# Tuning a nanobody against a Helicobacter YCII-related protein

The target is a YCII-related domain-containing protein from Helicobacter.

Target sequence: MANLFIIEVNYTASLEVIDSIVGEHRAYLAKGYEQGFLLASGPRNPKTGGIIIGRFPSLESVQEFTKNDPYNLKNAATYNIIEFSPVLHNEAINGFCGK

Starting nanobody, numbered sequentially rather than by an antibody scheme: QVQLQESGGGLEQPGGSLRLSCATSGVDLNWYIMGWYRQAPGKQRELVATFNAIGITKYADFVEGRFTISRDNAKNTVYLQMNGLRPEDTAVYYCHAKLFGFSSGPYEEYWGQGTQVTVSS

Structure prediction before any mutation:
């Protein structure tokens, strides 16, 4: 059973700068969705950053994933990674929880 | 070292069935997109079927419900069950593995050597 990761994306640039990068960011995330790693992602309320939720082989792989995010490559965000064990979860996401 | 080895090809009559196998090593089926592609003489290699790391499957339109991709994680093996075979299904069938390249560039991709499927007229 793989753990889930919550990636907190914290913007360090203006929303104008973020908007100029968001297309590349979403294109990058699309690869993670295609692979079956990402469950959901989107901006926070208030819009100080975003959240990415997914499954990854290890913390190291999550760190590499965030390192190559266009926001990180352009020094527009920092990241906080939270790993948790989904001991309870909705059956709709069984595929993300190793069921 | 990733290795993909196909088997199960052969000669079949129209309407018949074949089951292709792709034995994998160095591939964790919980994380890779696995797929089958085919190439007929003089034609471009084309997608037949895939499944991603959480088991979502996709099929080319020409499959028309006749083929089923599946996996057995315990055996590290991916299958293509082919029913209702037609002469136009004659091709070399290739196993394919793809993983998003976390550390350096786009994707890791690997191909098997292929297995011949021939459907007689």
């Amino acid at each position: 059973m793989a753990n889930l990761f919550i990636i907190e994306v914290n913007y360090t640039a203006s929303l104008e700068v973020i908007d100029s990068i968001v297309g590349e960011h979403r294109a990058y995330l699309a690869k993670g969705y295609e692979q079956g790693f990402l469950l959901a992602s989107g901006p926070r309320n208030p819009k100080t950053g975003g959240i990415i939720i997914g499954r990854f082989p290890s913390l190291e792989s999550v760190q590499e994933f965030t390192k190559n995010d266009p926001y990180n490559l352009k020094n527009a965000a920092t990241y906080n990674i939270i790993e948790f064990s989904p001991v309870l979860h909705n059956e709709a996401i069984n595929g993300f929880c190793g069921k | 070292q990733v290795q993909l080895q196909e088997s199960g090809g052969g000669l079949e009559q129209p309407g018949g069935s074949l089951r292709l196998s792709c034995a994998t090593s160095g591939v964790d089926l919980n994380w890779y997109i696995m797929g089958w592609y085919r190439q007929a003489p003089g034609k471009q290699r084309e997608l037949v079927a895939t499944f991603n790391a959480i088991g979502i499957t996709k099929y080319a339109d020409f499959v028309e419900g006749r083929f089923t991709i599946s996996r057995d994680n315990a055996k590290n093996t991916v299958y293509l069950q082919m029913n209702g075979l037609r002469p136009e299904d004659t091709a070399v069938y290739y196993c394919h593995a793809k993983l998003f390249g976390f550390s350096s560039g786009p994707y890791e991709e690997y191909w098997g050597q292929g297995t011949q499927v021939t459907v007689s007229s």

All structures and binding effects here are computed and would need experimental confirmation.

## Round 1

The binder's Asn52 hydrogen-bonds to target Glu34's backbone, Ile54 packs against target Gly36, Arg55, Gly95 and Phe96, and Leu99 meets target Gln35. Keep or toss Asn52→Phe/Ile54→Thr/Leu99→Ser?

Toss; predicted binding worsens sharply. No reliable pose emerges, so the cause is unclear.

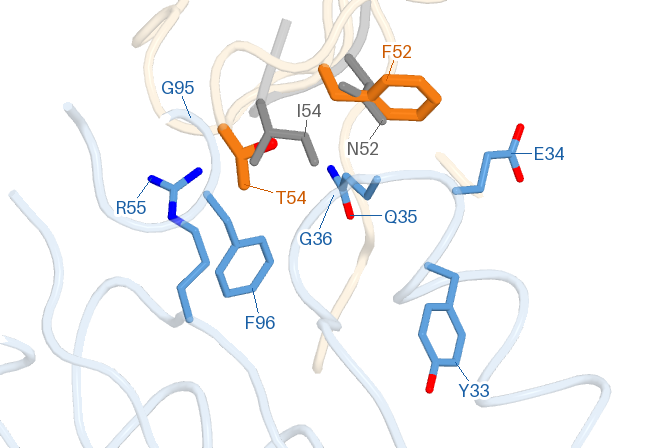
Ile54→Thr/Asn52→Phe near target Glu34, Gln35 and Arg55, with old side chains gray, new ones orange and target residues blue. Dashes in these pictures mark polar contacts in a single prediction; a bond that most other predictions lack is treated as absent in the text.

## Round 2

Ala53 pairs backbones with target Gln35, while Phe102 contacts target Phe37, Phe56 and Phe65. Is Ala53→Ser/Phe102→Tyr a better, worse or equivalent binder?

Better, by prediction, and it becomes the running best. Ser53 adds hydrogen bonds to target Arg55 and the Gln35 and Gly36 backbone, while Tyr102 trades Phe56 for Ser61 and Glu64. Either new hydroxyl could contribute.

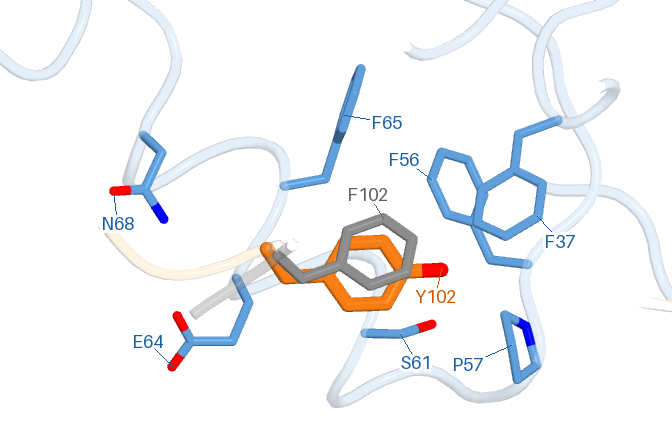
Phe102→Tyr among target Phe37, Phe56, Glu64 and Phe65.

## Round 3

Ile33 rests on target Glu34 and Gln35, Leu99 grazes the target, and Tyr102 lies against its Phe37 and Phe65. Does Ile33→Val/Leu99→Val/Tyr102→Pro bind better?

No, predicted binding is worse. Val33 misses Glu34, and Pro102 gives up the aromatic packing and a backbone hydrogen bond to target Asn68. Proline's missing ring reach and backbone NH are plausible causes.

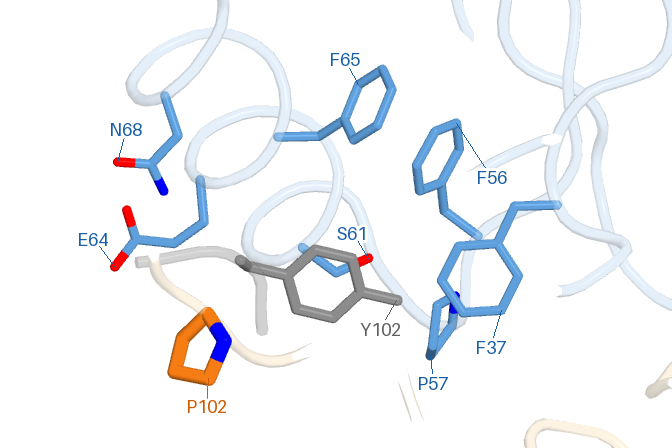
Tyr102→Pro beside target Phe37, Phe65 and Asn68.

## Round 4

Ser53 hydrogen-bonds to target Gln35, Gly36 and Arg55, Tyr102 covers target Phe37 and Phe65, and Tyr107 brushes target Glu34. Is Ser53→Tyr/Tyr102→Leu/Tyr107→Gln enhancing, neutral or detrimental?

Strongly detrimental to predicted affinity, with no dependable pose. Tyrosine may crowd the close backbone pairing at 53, though the mutations cannot be separated.

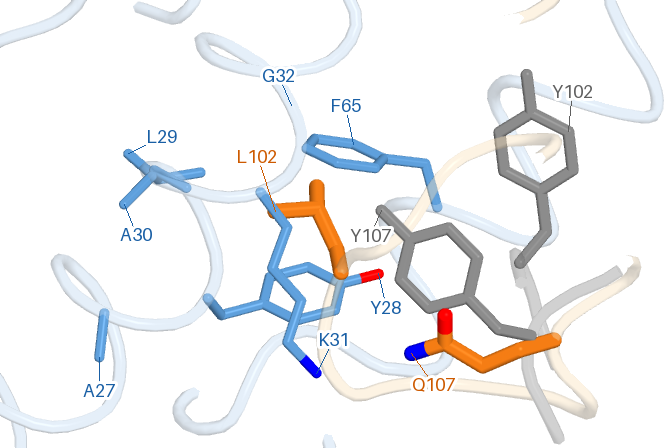
Tyr102→Leu/Tyr107→Gln overlaid on the earlier pose, near target Tyr28, Lys31 and Phe65.

## Round 5

Tyr102 packs on target Phe37 and Phe65, Ser104's backbone bonds to target Asn68, and Gly105 has no lasting contact. Does Tyr102→Phe/Ser104→Thr/Gly105→Pro gain affinity?

No, predicted affinity is about unchanged, and the running best stays. Phe102 keeps the aromatic packing, while Thr104 and Pro105 make no stable contact. The ring at 102 seems to matter more than its hydroxyl.

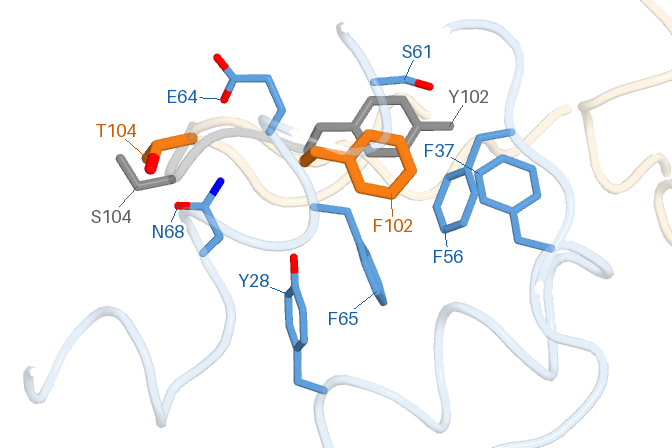
Tyr102→Phe/Ser104→Thr near target Phe37, Phe65 and Asn68.

## Round 6

Ile33 contacts target Glu34 and Gln35, Lys98 forms a salt bridge with that glutamate, and Ser103 skims target Glu64. Would Ile33→Phe/Lys98→Tyr/Ser103→Arg make binding worse or better?

Worse, in the prediction. Phe33 keeps the packing, Arg103 finds no steady partner, and neutral Tyr98 cannot form the salt bridge, which may explain part of the decline.

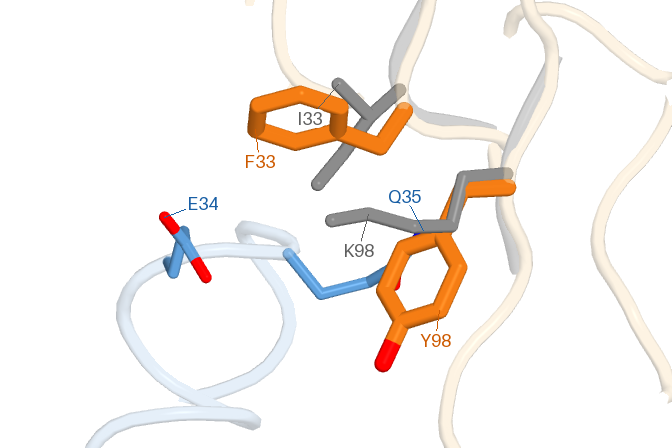
Ile33→Phe/Lys98→Tyr beside target Glu34 and Gln35.

## Round 7

Tyr32 and Leu99 lightly touch target Gln35, against which Ile33 packs. Keep or toss Tyr32→Thr/Ile33→His/Leu99→Gly?

Toss; computed binding worsens. His33 retains its contacts, but binder Trp31 loses its backbone bond to Gln35, and binder Phe100 leaves target Tyr28 and Lys31. Trimming residues 32 and 99 may loosen the loops.

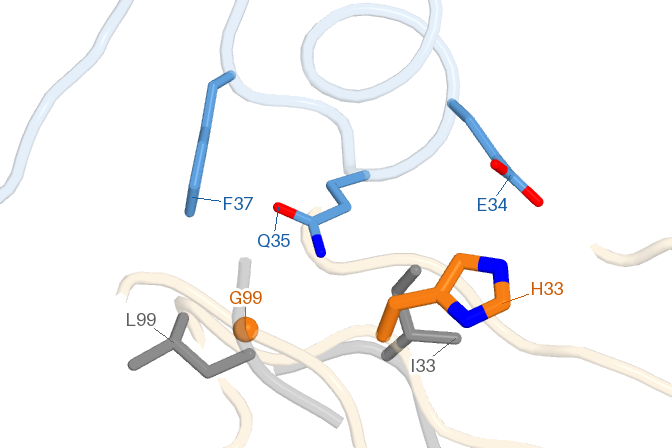
Ile33→His/Leu99→Gly near target Glu34, Gln35 and Phe37.

## Round 8

Asn52 bonds to target Glu34's backbone and packs on target Gln35. Is Asn52→Lys better, worse or equivalent?

It is predicted to be a much worse binder. Lys52 keeps the bond but loses the packing, and binder Ser53 detaches from Gln35. The long side chain probably disturbs CDR2's close fit.

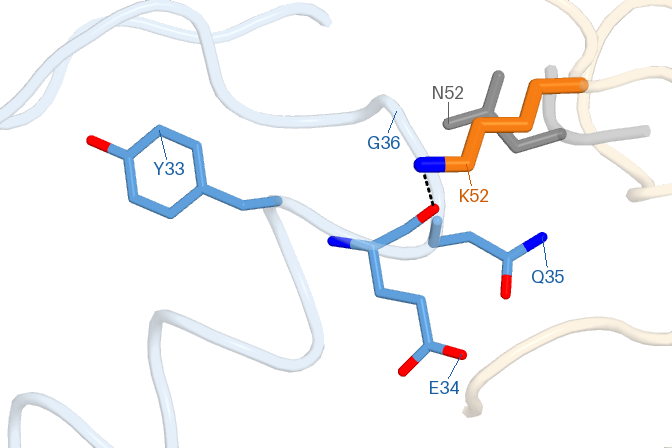
Asn52→Lys beside target Glu34, Gln35 and Gly36.

## Round 9

Ile54 sits against target Gly36, Arg55, Gly95 and Phe96. Does the nanobody bind better with Ile54→His?

No, far worse by prediction. His54 loses Arg55 while keeping the rest. A flat, polar ring apparently suits this patch less than a branched hydrocarbon does.

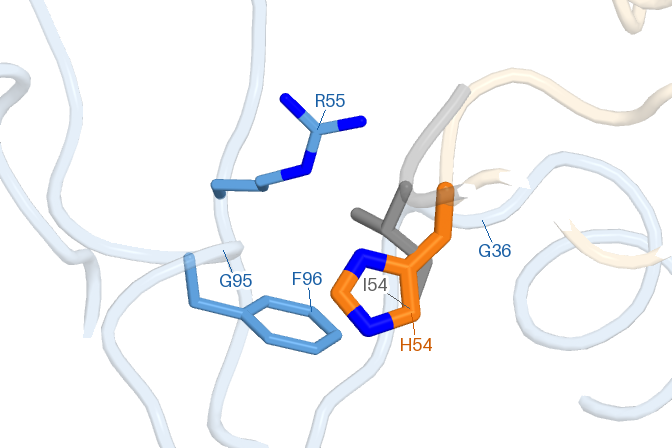
Ile54→His among target Gly36, Arg55, Gly95 and Phe96.

## Round 10

Phe100 packs on target Tyr28, Lys31, Gln35 and Phe65. Is Phe100→Trp enhancing, neutral or detrimental?

Enhancing for predicted affinity, giving a new running best. Trp100 gives up packing on Gln35 but keeps its backbone bond there and reaches target Gly32 and Phe37. The larger ring likely covers this aromatic surface more fully.

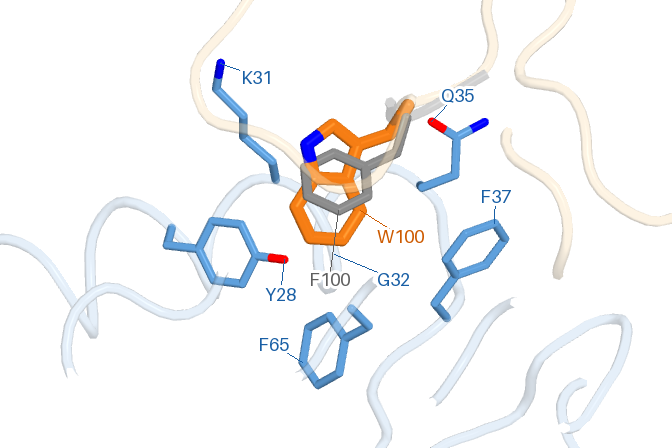
Phe100→Trp among target Tyr28, Lys31, Gly32, Phe37 and Phe65.

## Round 11

Trp31 spans target Phe37, Arg55, Phe56 and Pro57, while Tyr32 grazes target Gln35. Does Trp31→Thr/Tyr32→Trp gain affinity?

No, it reduces predicted affinity. Thr31 packs only on Phe37, and Trp32 remains peripheral, so the neighboring tryptophan apparently cannot replace the lost one.

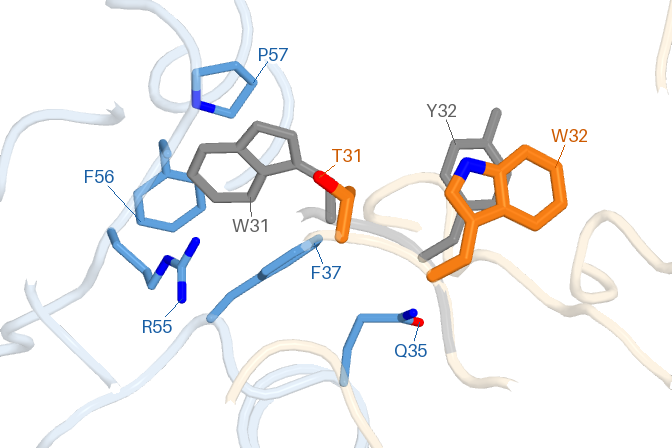
Trp31→Thr/Tyr32→Trp near target Gln35, Phe37, Arg55 and Pro57.

## Round 12

Ser53 bonds to target Gln35 and Arg55, and Trp100 covers target Tyr28, Phe37 and Phe65. Would Ser53→Tyr/Trp100→Asp make binding worse or better?

Much worse, as modelled, with no trustworthy pose. Bulk at 53 and a charge against aromatic rings are both plausible liabilities.

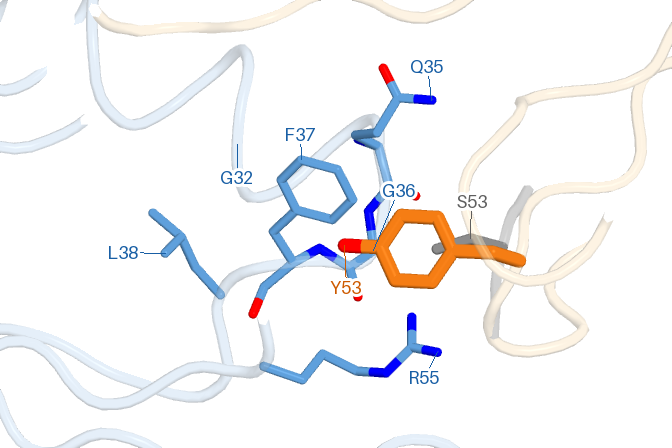
Ser53→Tyr overlaid on the earlier pose, near target Gln35, Gly36 and Arg55.

## Round 13

Ile54 occupies the patch around target Gly36 and Phe96, and Leu99 brushes target Gln35 and Phe37. Keep or toss Ile54→Tyr/Leu99→Pro?

Toss; predicted binding falls steeply, and no convincing pose forms. A ring at 54 echoes round 9, but proline could also distort CDR3.

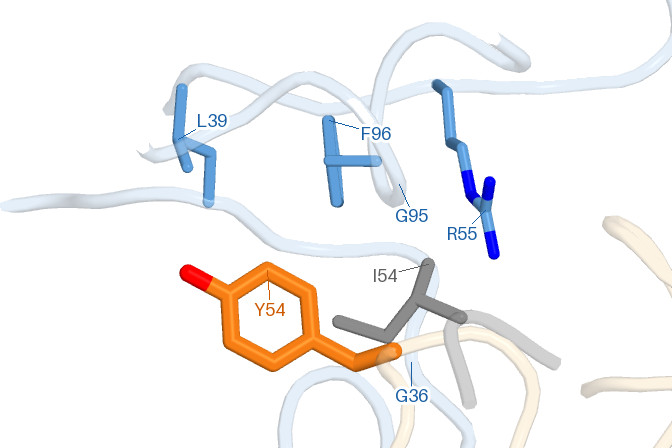
Ile54→Tyr near target Gly36, Arg55, Gly95 and Phe96.

## Round 14

Asn30's backbone bonds to target Arg55, Ile54 packs against that same arginine, and Pro106 has no steady contact. Is Asn30→Ser/Ile54→Val/Pro106→Lys better, worse or equivalent?

A better binder by prediction, and the new running best. Ser30 and Val54 preserve the old contacts, and Lys106 adds none. CDR3 shifts: Leu99 settles on target Gln35 and Phe37, Tyr102 bonds to target Tyr28's backbone, and Trp100 loses several contacts. No single mutation can be credited.

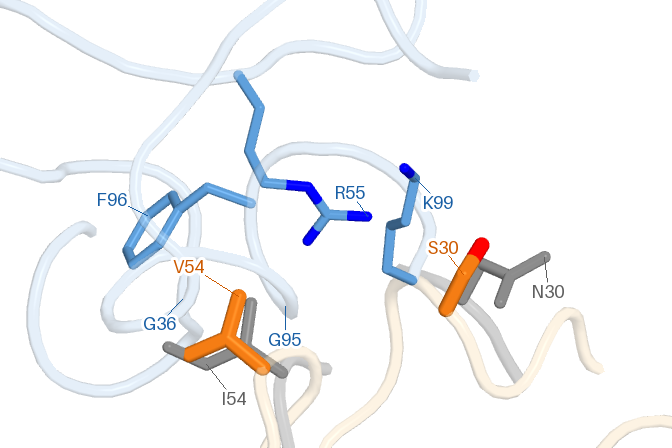
Ile54→Val/Asn30→Ser near target Gly36, Arg55 and Phe96.

## Round 15

Ser30's backbone bonds to target Arg55, and Trp100 now packs on target Lys31. Does Ser30→Asp/Trp100→Phe bind better?

No, computed binding is worse. Both positions keep their contacts, which leaves the decline unexplained, although it agrees with round 10's preference for tryptophan.

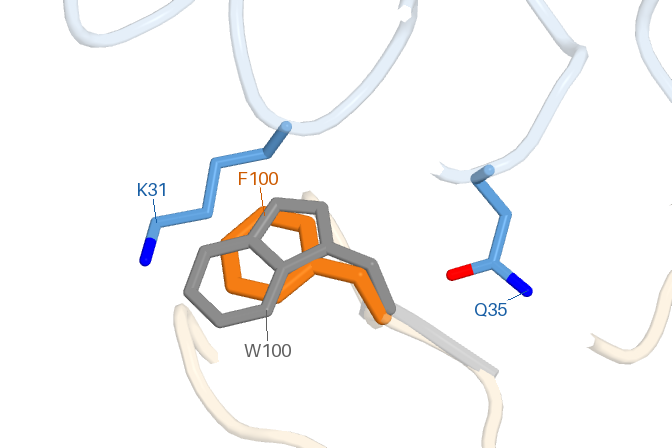
Trp100→Phe beside target Lys31 and Gln35.

## Round 16

Tyr32 only just reaches target Gln35. Is Tyr32→Met enhancing, neutral or detrimental?

Neutral for predicted affinity, so the running best stands. Met32 is equally peripheral, suggesting that this position needs no ring.

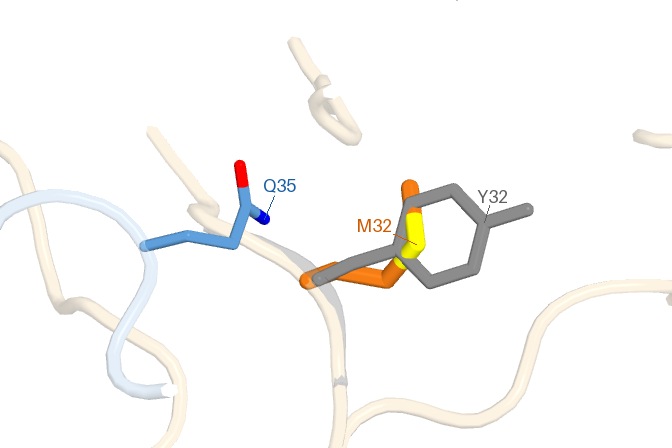
Tyr32→Met beside target Gln35.

## Round 17

Trp31 lies across target Phe37, Arg55, Phe56 and Pro57. Does Trp31→Ala gain affinity?

No, predicted affinity drops. Ala31 keeps the backbone bond to target Gln35 but none of the packing, pointing to the broad indole ring as the useful feature.

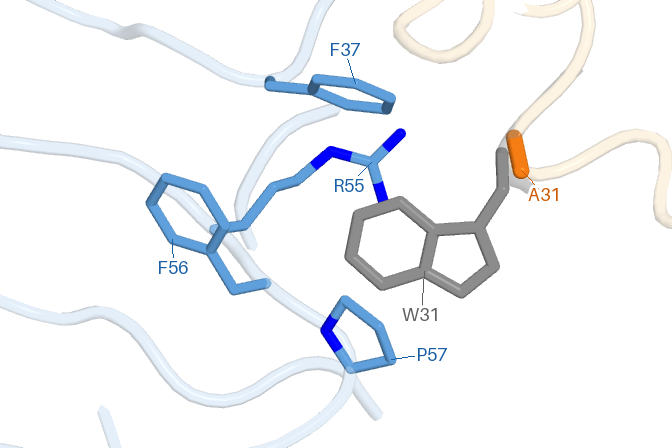
Trp31→Ala near target Phe37, Arg55, Phe56 and Pro57.

## Round 18

Tyr107 now hydrogen-bonds to target Glu34. Would Tyr107→Trp make binding worse or better?

Far worse, by prediction. Trp107 packs on target Lys31 and Glu34 without that bond, and binder Tyr102 loses its bond to target Tyr28 and its packing on Gly32 and Phe37. The extra bulk probably displaces CDR3.

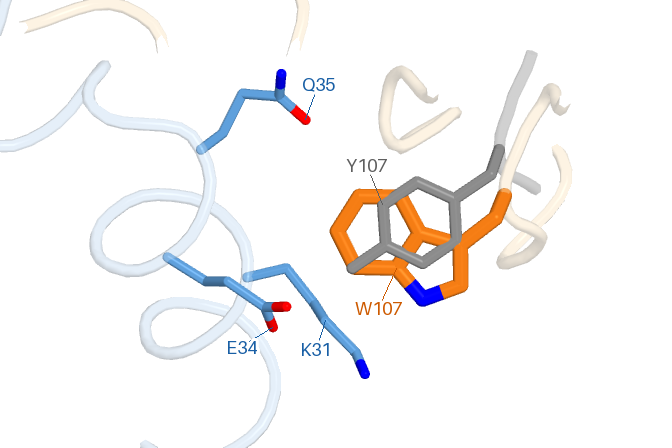
Tyr107→Trp beside target Lys31, Glu34 and Gln35.

## What does this target want?

The best design comes from round 14 and carries Asn30→Ser/Ala53→Ser/Ile54→Val/Phe100→Trp/Phe102→Tyr/Pro106→Lys. It is predicted to bind far better than the start, with a confidently modelled interface.

Final sequence: QVQLQESGGGLEQPGGSLRLSCATSGVDLSWYIMGWYRQAPGKQRELVATFNSVGITKYADFVEGRFTISRDNAKNTVYLQMNGLRPEDTAVYYCHAKLWGYSSGKYEEYWGQGTQVTVSS

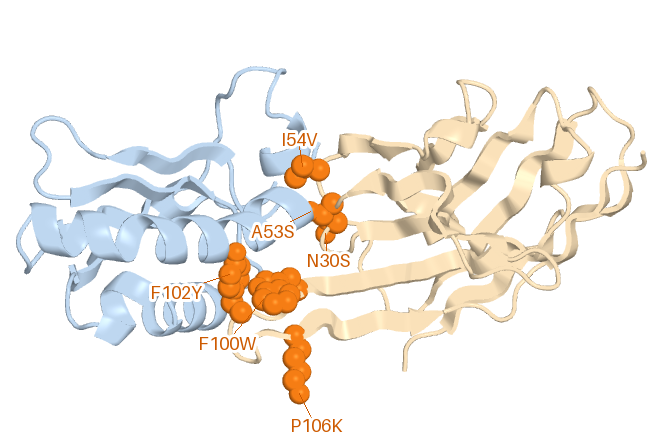
The final complex, with the target pale blue, the binder pale orange and side chains that differ from the start as orange spheres.

The predictions favor a close fit around target Gln35, which hydrogen-bonds to the binder's backbone at 31, 53, 98 and 100. Beside it, CDR2 does best with compact residues: Asn52, Ser53 and a branched aliphatic side chain at 54 facing target Gly36, Arg55, Gly95 and Phe96.

They also favor aromatics on the binder: Trp31 over target Phe37, Phe56 and Pro57, Trp100 against target Lys31, Tyr or Phe at 102 near target Phe37 and Phe65, and Tyr107 bonding to target Glu34. Binder position 32 tolerates methionine.

They disfavor lysine at 52, histidine at 54, small residues at 31 and tryptophan at 107. Tyrosine at 53 or 54 and proline at 99 or 102 also look risky, though these appear only alongside other mutations.